Shaping a nanobody to fit an acylphosphatase

How does one binder accommodate charge, exposed backbone and greasy side chains all at once? This site on a Jeotgalibaca acylphosphatase sets an arginine beside a glycine-rich loop, with aromatic rings nearby. Any polar group buried there gives up water and needs a partner in return.

Target sequence: MENVKIVVQGKVQGVGFRYHTKTLADQIGILGTVENQSDGSVLIHASSNKEDLQTFVSQLKNKKPSFAVIDDVTVTTENDLPNYNSFKIVYP

Starting nanobody: QVQLQESGGGLVQAGGSLRLSCAASGSTISNYAAGWYRQAPGKQREFVAISLDDESQYAGSVKGRFTISRDNAKNTVYLQMNSLEPEDTAVYYCNVDTSRSDYWGQGTQVTVSA

A model of the two together, with the target as the first chain:
């Protein structure tokens, strides 16, 4: 079980990206959250095995909505994420 | 904040057509991604179509049969559904993705009989 923080920068808010993220997460079996941040980025907390997390990050880039423009994806290992039992969109 | 109201659902025979409408109030939605999702009994809500900036994207299962469109003067999004099949039976939901939140309508039932 690996925990990661993923920050996605670009034209990624207001383009259906959060629901796209949840759909991919549910298909792969990723647990966690996705939320829009005030700086225009999208923050994802994700928990799964290493192989599924690698697939998830790849598909975020390759299966994104056509309107979304991804400028950068930063993935950082996290050790103190909650024990998620689903993948949810979170609102501030 | 945005309020969304779907209409146009109903019972139709296979091969028939329906046009769904999603009227938005509270804010103009022309600059946001707006789309349609559906949920059949016992299944997860699935993507159907999405529109932004005069571009559209469709689920593979509906491509060529369904058309999303907008009337910005009426602040409304439409889904024209042609060549309906029993497998299209679901509650159809309108969605608007703003930078602050997602907004959803209450849904409209579409039932396609053989």
């Amino acid at each position: 079980m690996e925990n990661v923080k993923i920050v996605v920068q670009g034209k990624v808010q207001g383009v259906g990206f959060r629901y796209h993220t949840k759909t991919l997460a549910d298909q792969i079996g990723i647990l966690g959250t996705v939320e829009n941040q005030s700086d225009g980025s999208v923050l994802i907390h994700a928990s799964s095995n290493k192989e599924d997390l690698q697939t998830f990050v790849s598909q975020l880039k390759n299966k994104k909505p056509s309107f979304a423009v991804i400028d950068d994806v930063t993935v950082t290992t996290e050790n103190d994420l909650p024990n998620y039992n689903s993948f949810k969109i979170v609102y501030p | 904040q945005v309020q969304l109201q779907e209409s146009g659902g109903g019972l139709v025979q296979a091969g028939g057509s329906l046009r769904l409408s999603c009227a938005a109030s509270g804010s103009t939605i022309s600059n946001y991604a707006a789309g349609w999702y559906r949920q059949a009994p016992g299944k997860q809500r699935e993507f159907v179509a999405i529109s932004l900036d005069d571009e559209s994207q469709y689920a593979g299962s509906v491509k060529g049969r369904f058309t999303i469109s907008r009337d910005n003067a009426k602040n409304t999004v439409y889904l024209q559904m042609n060549s309906l099949e029993p497998e299209d039976t679901a509650v159809y939901y309108c969605n608007v993705d703003t930078s602050r939140s997602d907004y959803w309508g209450q849904g409209t039932q579409v039932t396609v009989s053989a």

The structures are computed, and every effect described reflects a predicted interface rather than a measurement. Numbering runs sequentially along each chain, without an antibody scheme. All mutations are in the nanobody, and each design is compared with the parent sequence, the best one so far.

1. Would dropping the Y32D, E55R, S101N design mean missing a better binder? No, predicted binding is about the same, and the parent sequence stays. Position 32 in CDR1 has no stable contact either way, and R55 in CDR2 rests against target F67 as glutamate did. In CDR3, N101 only grazes target R18 and Y91, which serine engaged more closely.

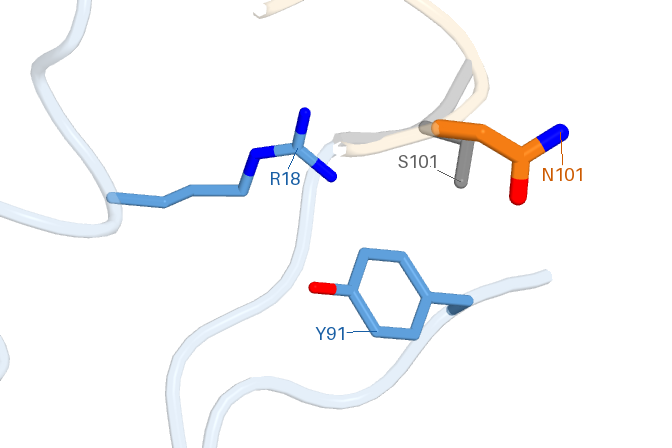
S101N beside target R18 and Y91, with the old side chain gray, the new one orange and target residues blue. These views use one predicted model apiece and draw its polar contacts as dashes; a bond that most other predictions lack is treated as absent in the text.

2. Do I50T, Q57D and S101Y compromise binding? They greatly strengthen it in the prediction, and this becomes the parent sequence. T50 keeps CDR2 against target F67. Where Q57 hydrogen-bonded to the backbone of target S66, the shorter D57 both bonds to that residue and nestles against it. Y101 gives up a backbone bond to target R18 but offers a broad ring to target Y91. Elsewhere, nanobody R100 bonds to R18 and Q44 to target Q27, while R45 releases target Y19. No single mutation can claim the gain.

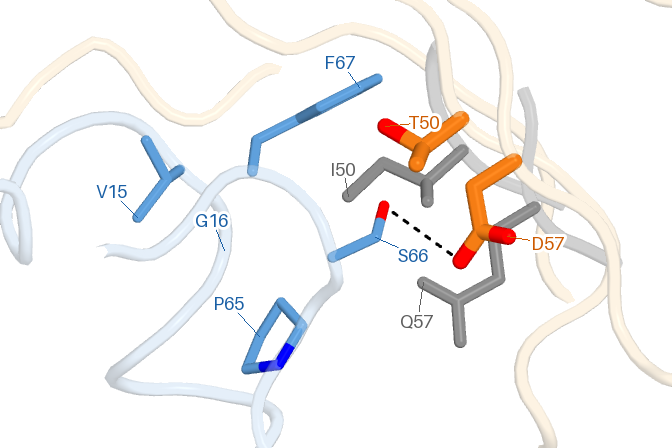
Q57D and I50T near target S66 and F67.

3. Does the L52E, D97L design lose or gain affinity? It is predicted to lose a great deal, and no reliable complex emerges. In the parent sequence, L52 lies against target F67, while D97 in CDR3 hydrogen-bonds to the backbone of target G16 and forms a salt bridge with R18. Putting charge at an oily contact and removing it from a polar one could each be costly.

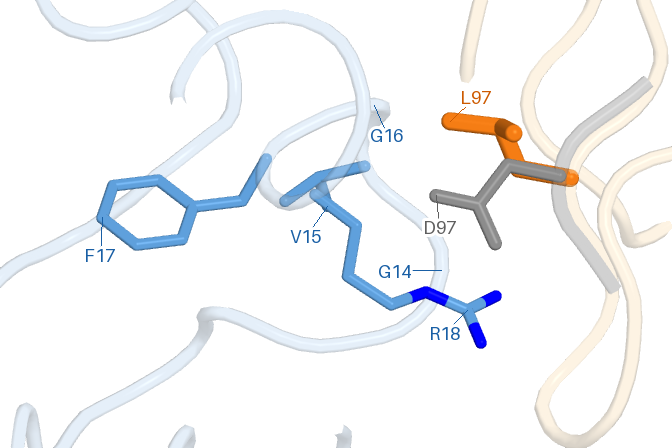
D97L, laid onto the parent's pose, near target G16 and R18.

4. Is a better binder missed if D53Q with D102S is set aside? No, modelled binding declines. Position 53 in CDR2 hardly meets the target with either residue. S102 in CDR3 still touches target Y91, but lacks aspartate's hydrogen bond to it and its salt bridge with target R18. That loss is the likelier cause, along with a reshuffling of nearby CDR3 hydrogen bonds.

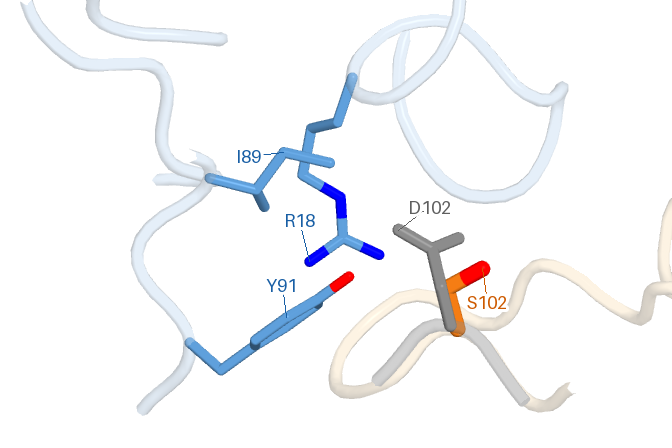
D102S beside target R18 and Y91.

5. Does pairing T50S with D102N weaken binding? Yes, it is predicted to. The smaller S50 scarcely reaches target F67. N102 preserves the hydrogen bond to target Y91, but a neutral amide cannot form the salt bridge with R18, and nanobody S99 loses its bonds to target G14 and R18. Either mutation could contribute.

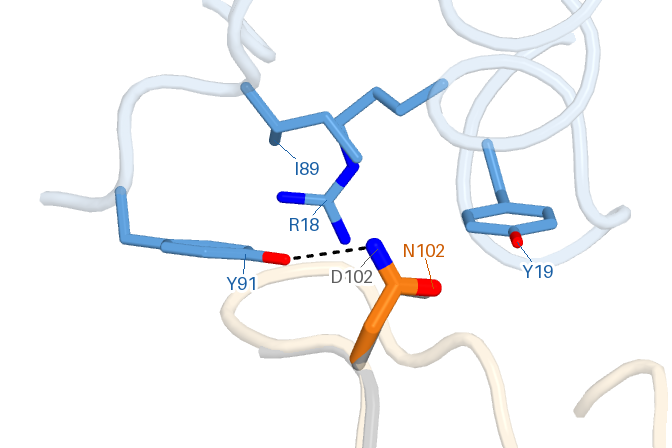
D102N with target R18, Y19 and Y91.

6. Which way does affinity move with S51T, R100F and D102T? Computed affinity falls sharply. Position 51 in CDR2 still just brushes target F67, and F100 retains arginine's backbone bond to target R18 and contact with P92. T102 forfeits both the R18 salt bridge and the hydrogen bond to target Y91, which makes it the main suspect.

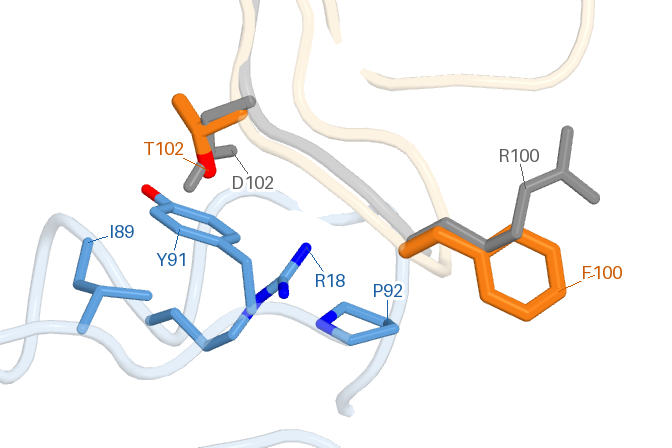
R100F and D102T near target R18, Y91 and P92.

7. Would leaving out D57N mean overlooking an improvement? No, predicted binding is weaker. Asparagine touches and hydrogen-bonds to target S66 just as aspartate does, so the contacts do not explain the decline. Since this mutation stands alone, it does suggest a preference for the carboxylate, perhaps as a stronger hydrogen-bond acceptor.

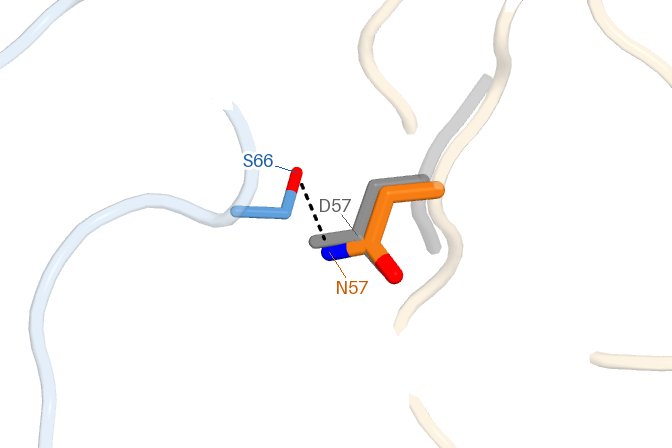
D57N beside target S66.

8. Is binding compromised by T50V, D97Y and D102G? Yes, severely in the prediction, which finds no dependable arrangement of the partners. Valine is close in size to the threonine that meets target F67. The other mutations remove both aspartates that pair with target R18, a more plausible source of trouble.

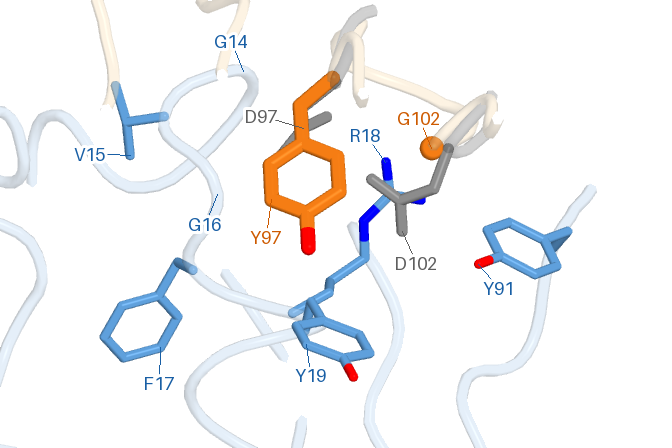
D97Y and D102G, laid onto the parent's pose, near target G16, R18 and Y91.

9. Does S99K lose or gain affinity? It gains predicted affinity and is carried into the parent sequence. This CDR3 position trades serine's hydrogen bond to the backbone of target G14 for contact along Q13 and G14, while its own backbone stays bonded to target R18 and N36. Lysine's long hydrocarbon stem probably covers the loop better.

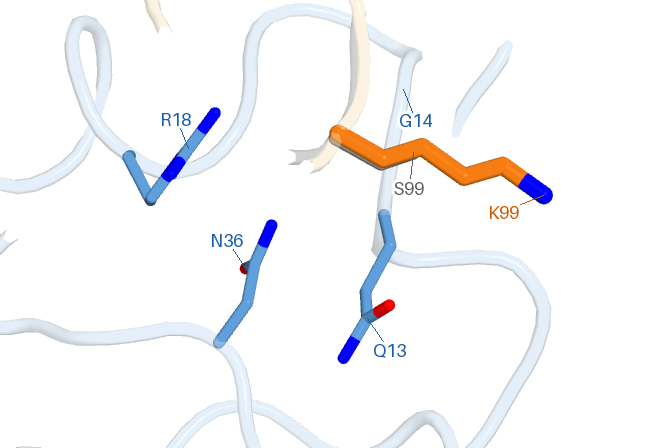
S99K with target Q13, G14, R18 and N36.

10. Would discarding the E55I, R100F, Y101F design cost us a better binder? No, it is expected to bind far more weakly. I55 still meets target F67, and F101 still meets target Y91. F100 keeps its backbone bond to target R18 but loses touch with P92, while nanobody A33 gains a backbone bond to target G14. These modest shifts do not readily explain so large a drop.

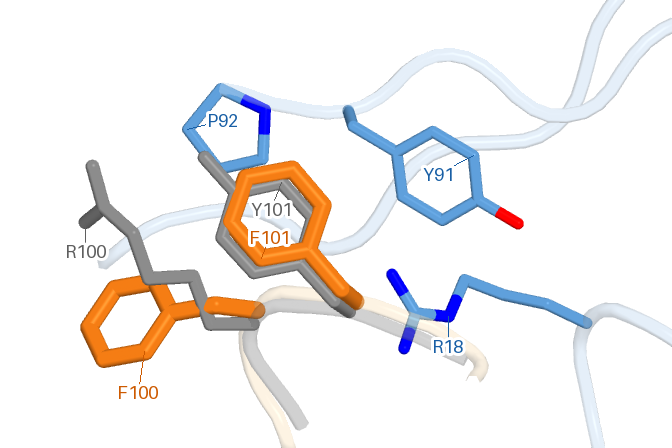
R100F and Y101F near target R18, Y91 and P92.

11. Do D57N, D97E and D102K impair binding? Yes, predicted binding falls steeply, and the complex cannot be placed with confidence. N57 is already unfavorable alone. E97 keeps its charge but may be too long for the niche by target G16, and K102 would bring positive charge toward target R18.

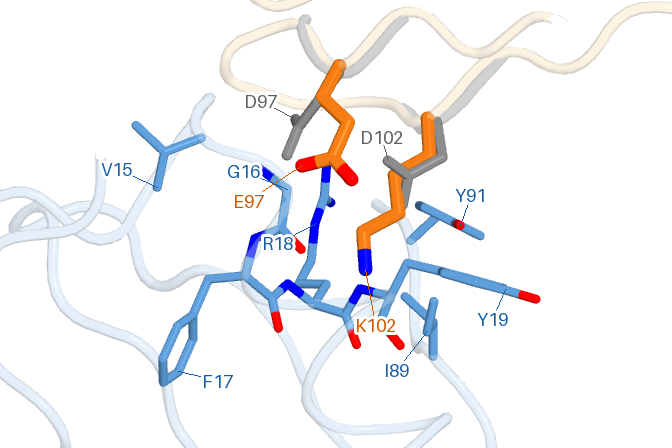
D97E and D102K, laid onto the parent's pose, near target G16, R18 and Y91.

12. Does affinity rise or fall with D102F? It falls a long way in the model. The ring settles against target Y19, abandoning aspartate's links to target R18 and Y91, and nanobody R100 slips off target P92. This lone mutation suggests that added hydrophobic contact cannot replace the charged partnership.

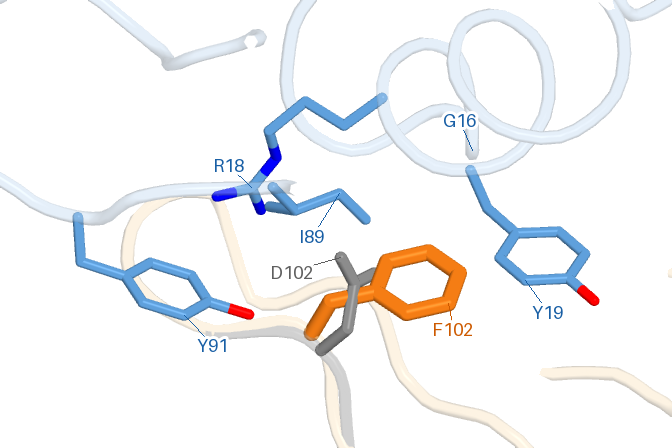
D102F among target R18, Y19 and Y91.

13. Would skipping L52K with R100Y mean missing a stronger binder? No, predicted binding is much weaker. K52 reaches target V15 as well as F67, but carries a charge into a nonpolar patch that leucine probably suits better. Y100 keeps the backbone bond to target R18 and loses contact with P92, so the blame may be shared.

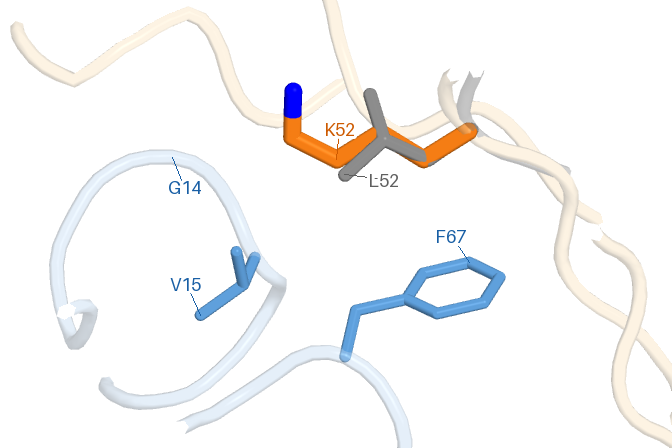
L52K near target V15 and F67.

14. Do K99G and Y101N compromise binding? Yes, the modelled loss is large. G99 keeps the backbone bonds to target R18 and N36 but has no side chain to cover Q13 and G14. N101 only skims target Y91, and nanobody D102 loses its salt bridge with R18. These larger side chains may help steady CDR3 as well as make contacts.

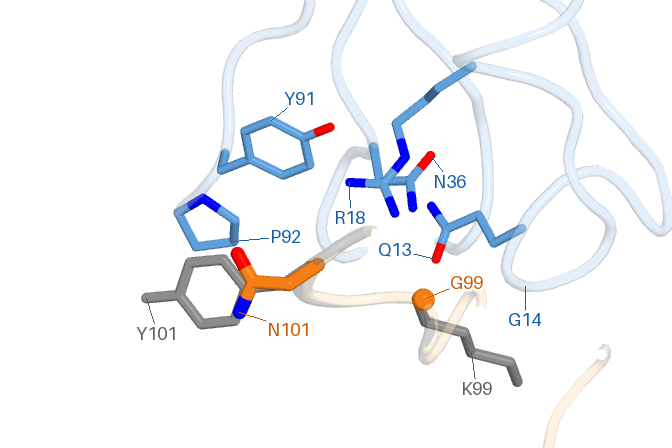
K99G and Y101N near target Q13, G14, R18 and Y91.

15. Does the A33L, T50I design lose or gain affinity? It is predicted to gain, and it becomes the parent sequence. A33 in CDR1 only grazed target G14 and V15, whereas leucine fits against both V15 and F67. Position 50 returns to isoleucine, still touching F67. Fuller hydrophobic coverage is a reasonable explanation, though the mutations are not tested separately.

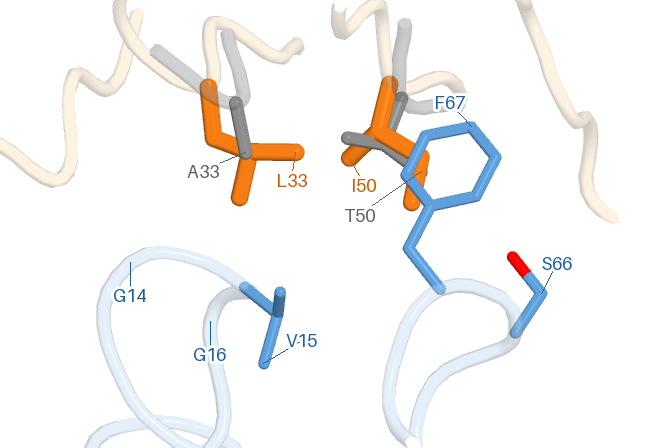
A33L and T50I beside target V15 and F67.

16. If D97Y is dropped, is a better binder lost? No, computed binding declines. Tyrosine spreads across target G14, V15, G16 and Y19, but sacrifices the hydrogen bond to the G16 backbone and the salt bridge with R18. Nanobody K99 also leaves G14. Broader contact apparently does not repay the lost polar interactions.

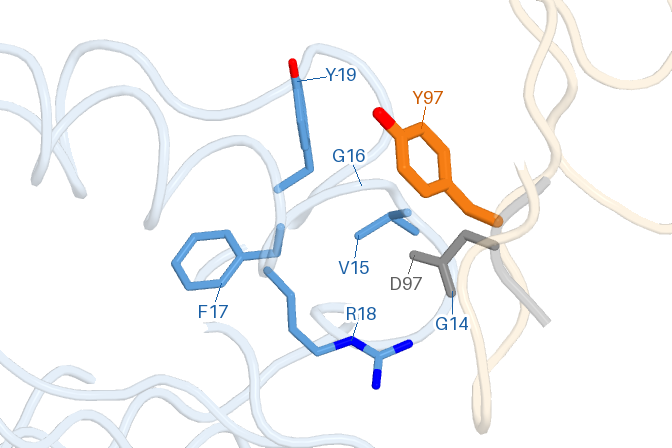
D97Y near target G14, V15, G16, R18 and Y19.

17. Do S56H and Y101F harm binding? No, predicted binding is about level, and the parent sequence stays. Position 56 in CDR2 remains at the fringe of target F67, and F101 rests against target Y91 as tyrosine did. The hydroxyl seems dispensable, which points toward E55I or R100F as the problem in design 10.

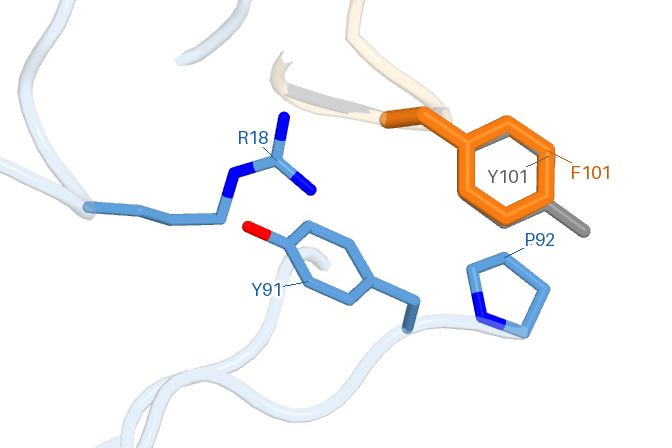
Y101F beside target R18, Y91 and P92.

The best design overall is design 15, which differs from the start by A33L, Q57D, S99K and S101Y. Its modelled interface is confident, and its predicted binding is far better than the starting nanobody's.

Final sequence: QVQLQESGGGLVQAGGSLRLSCAASGSTISNYLAGWYRQAPGKQREFVAISLDDESDYAGSVKGRFTISRDNAKNTVYLQMNSLEPEDTAVYYCNVDTKRYDYWGQGTQVTVSA

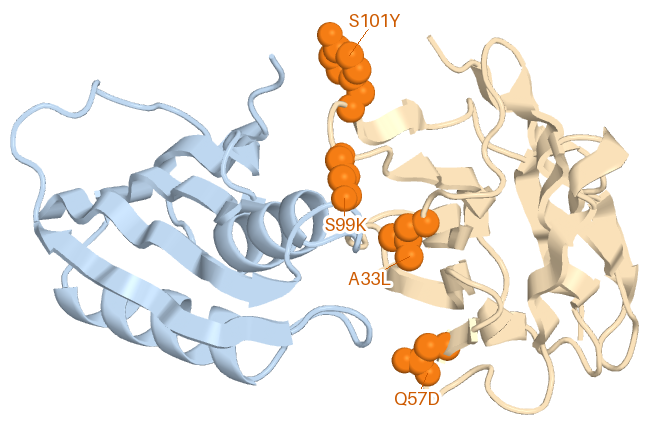
The final complex, with the target pale blue, the nanobody pale orange and side chains that differ from the start as orange spheres.

What, then, does this target want? The predictions favor aspartates at nanobody positions 97 and 102, both pairing with target R18, with D97 also bonding to the G16 backbone and D102 to Y91. Around them, they favor lysine at 99 along target Q13 and G14, and an aromatic ring at 101 against Y91. Arginine at 100 is worth keeping, although its replacements always come with other mutations.

On the neighboring patch, the predictions favor hydrophobic L33, I50 and L52 around target V15 and F67, with aspartate rather than asparagine at 57 beside S66. Framework Y37 and W104 lie against target Y19 and are never varied. The changes to avoid are replacing either CDR3 aspartate and, less certainly, placing charge at 52 or shrinking 99 and 101 together.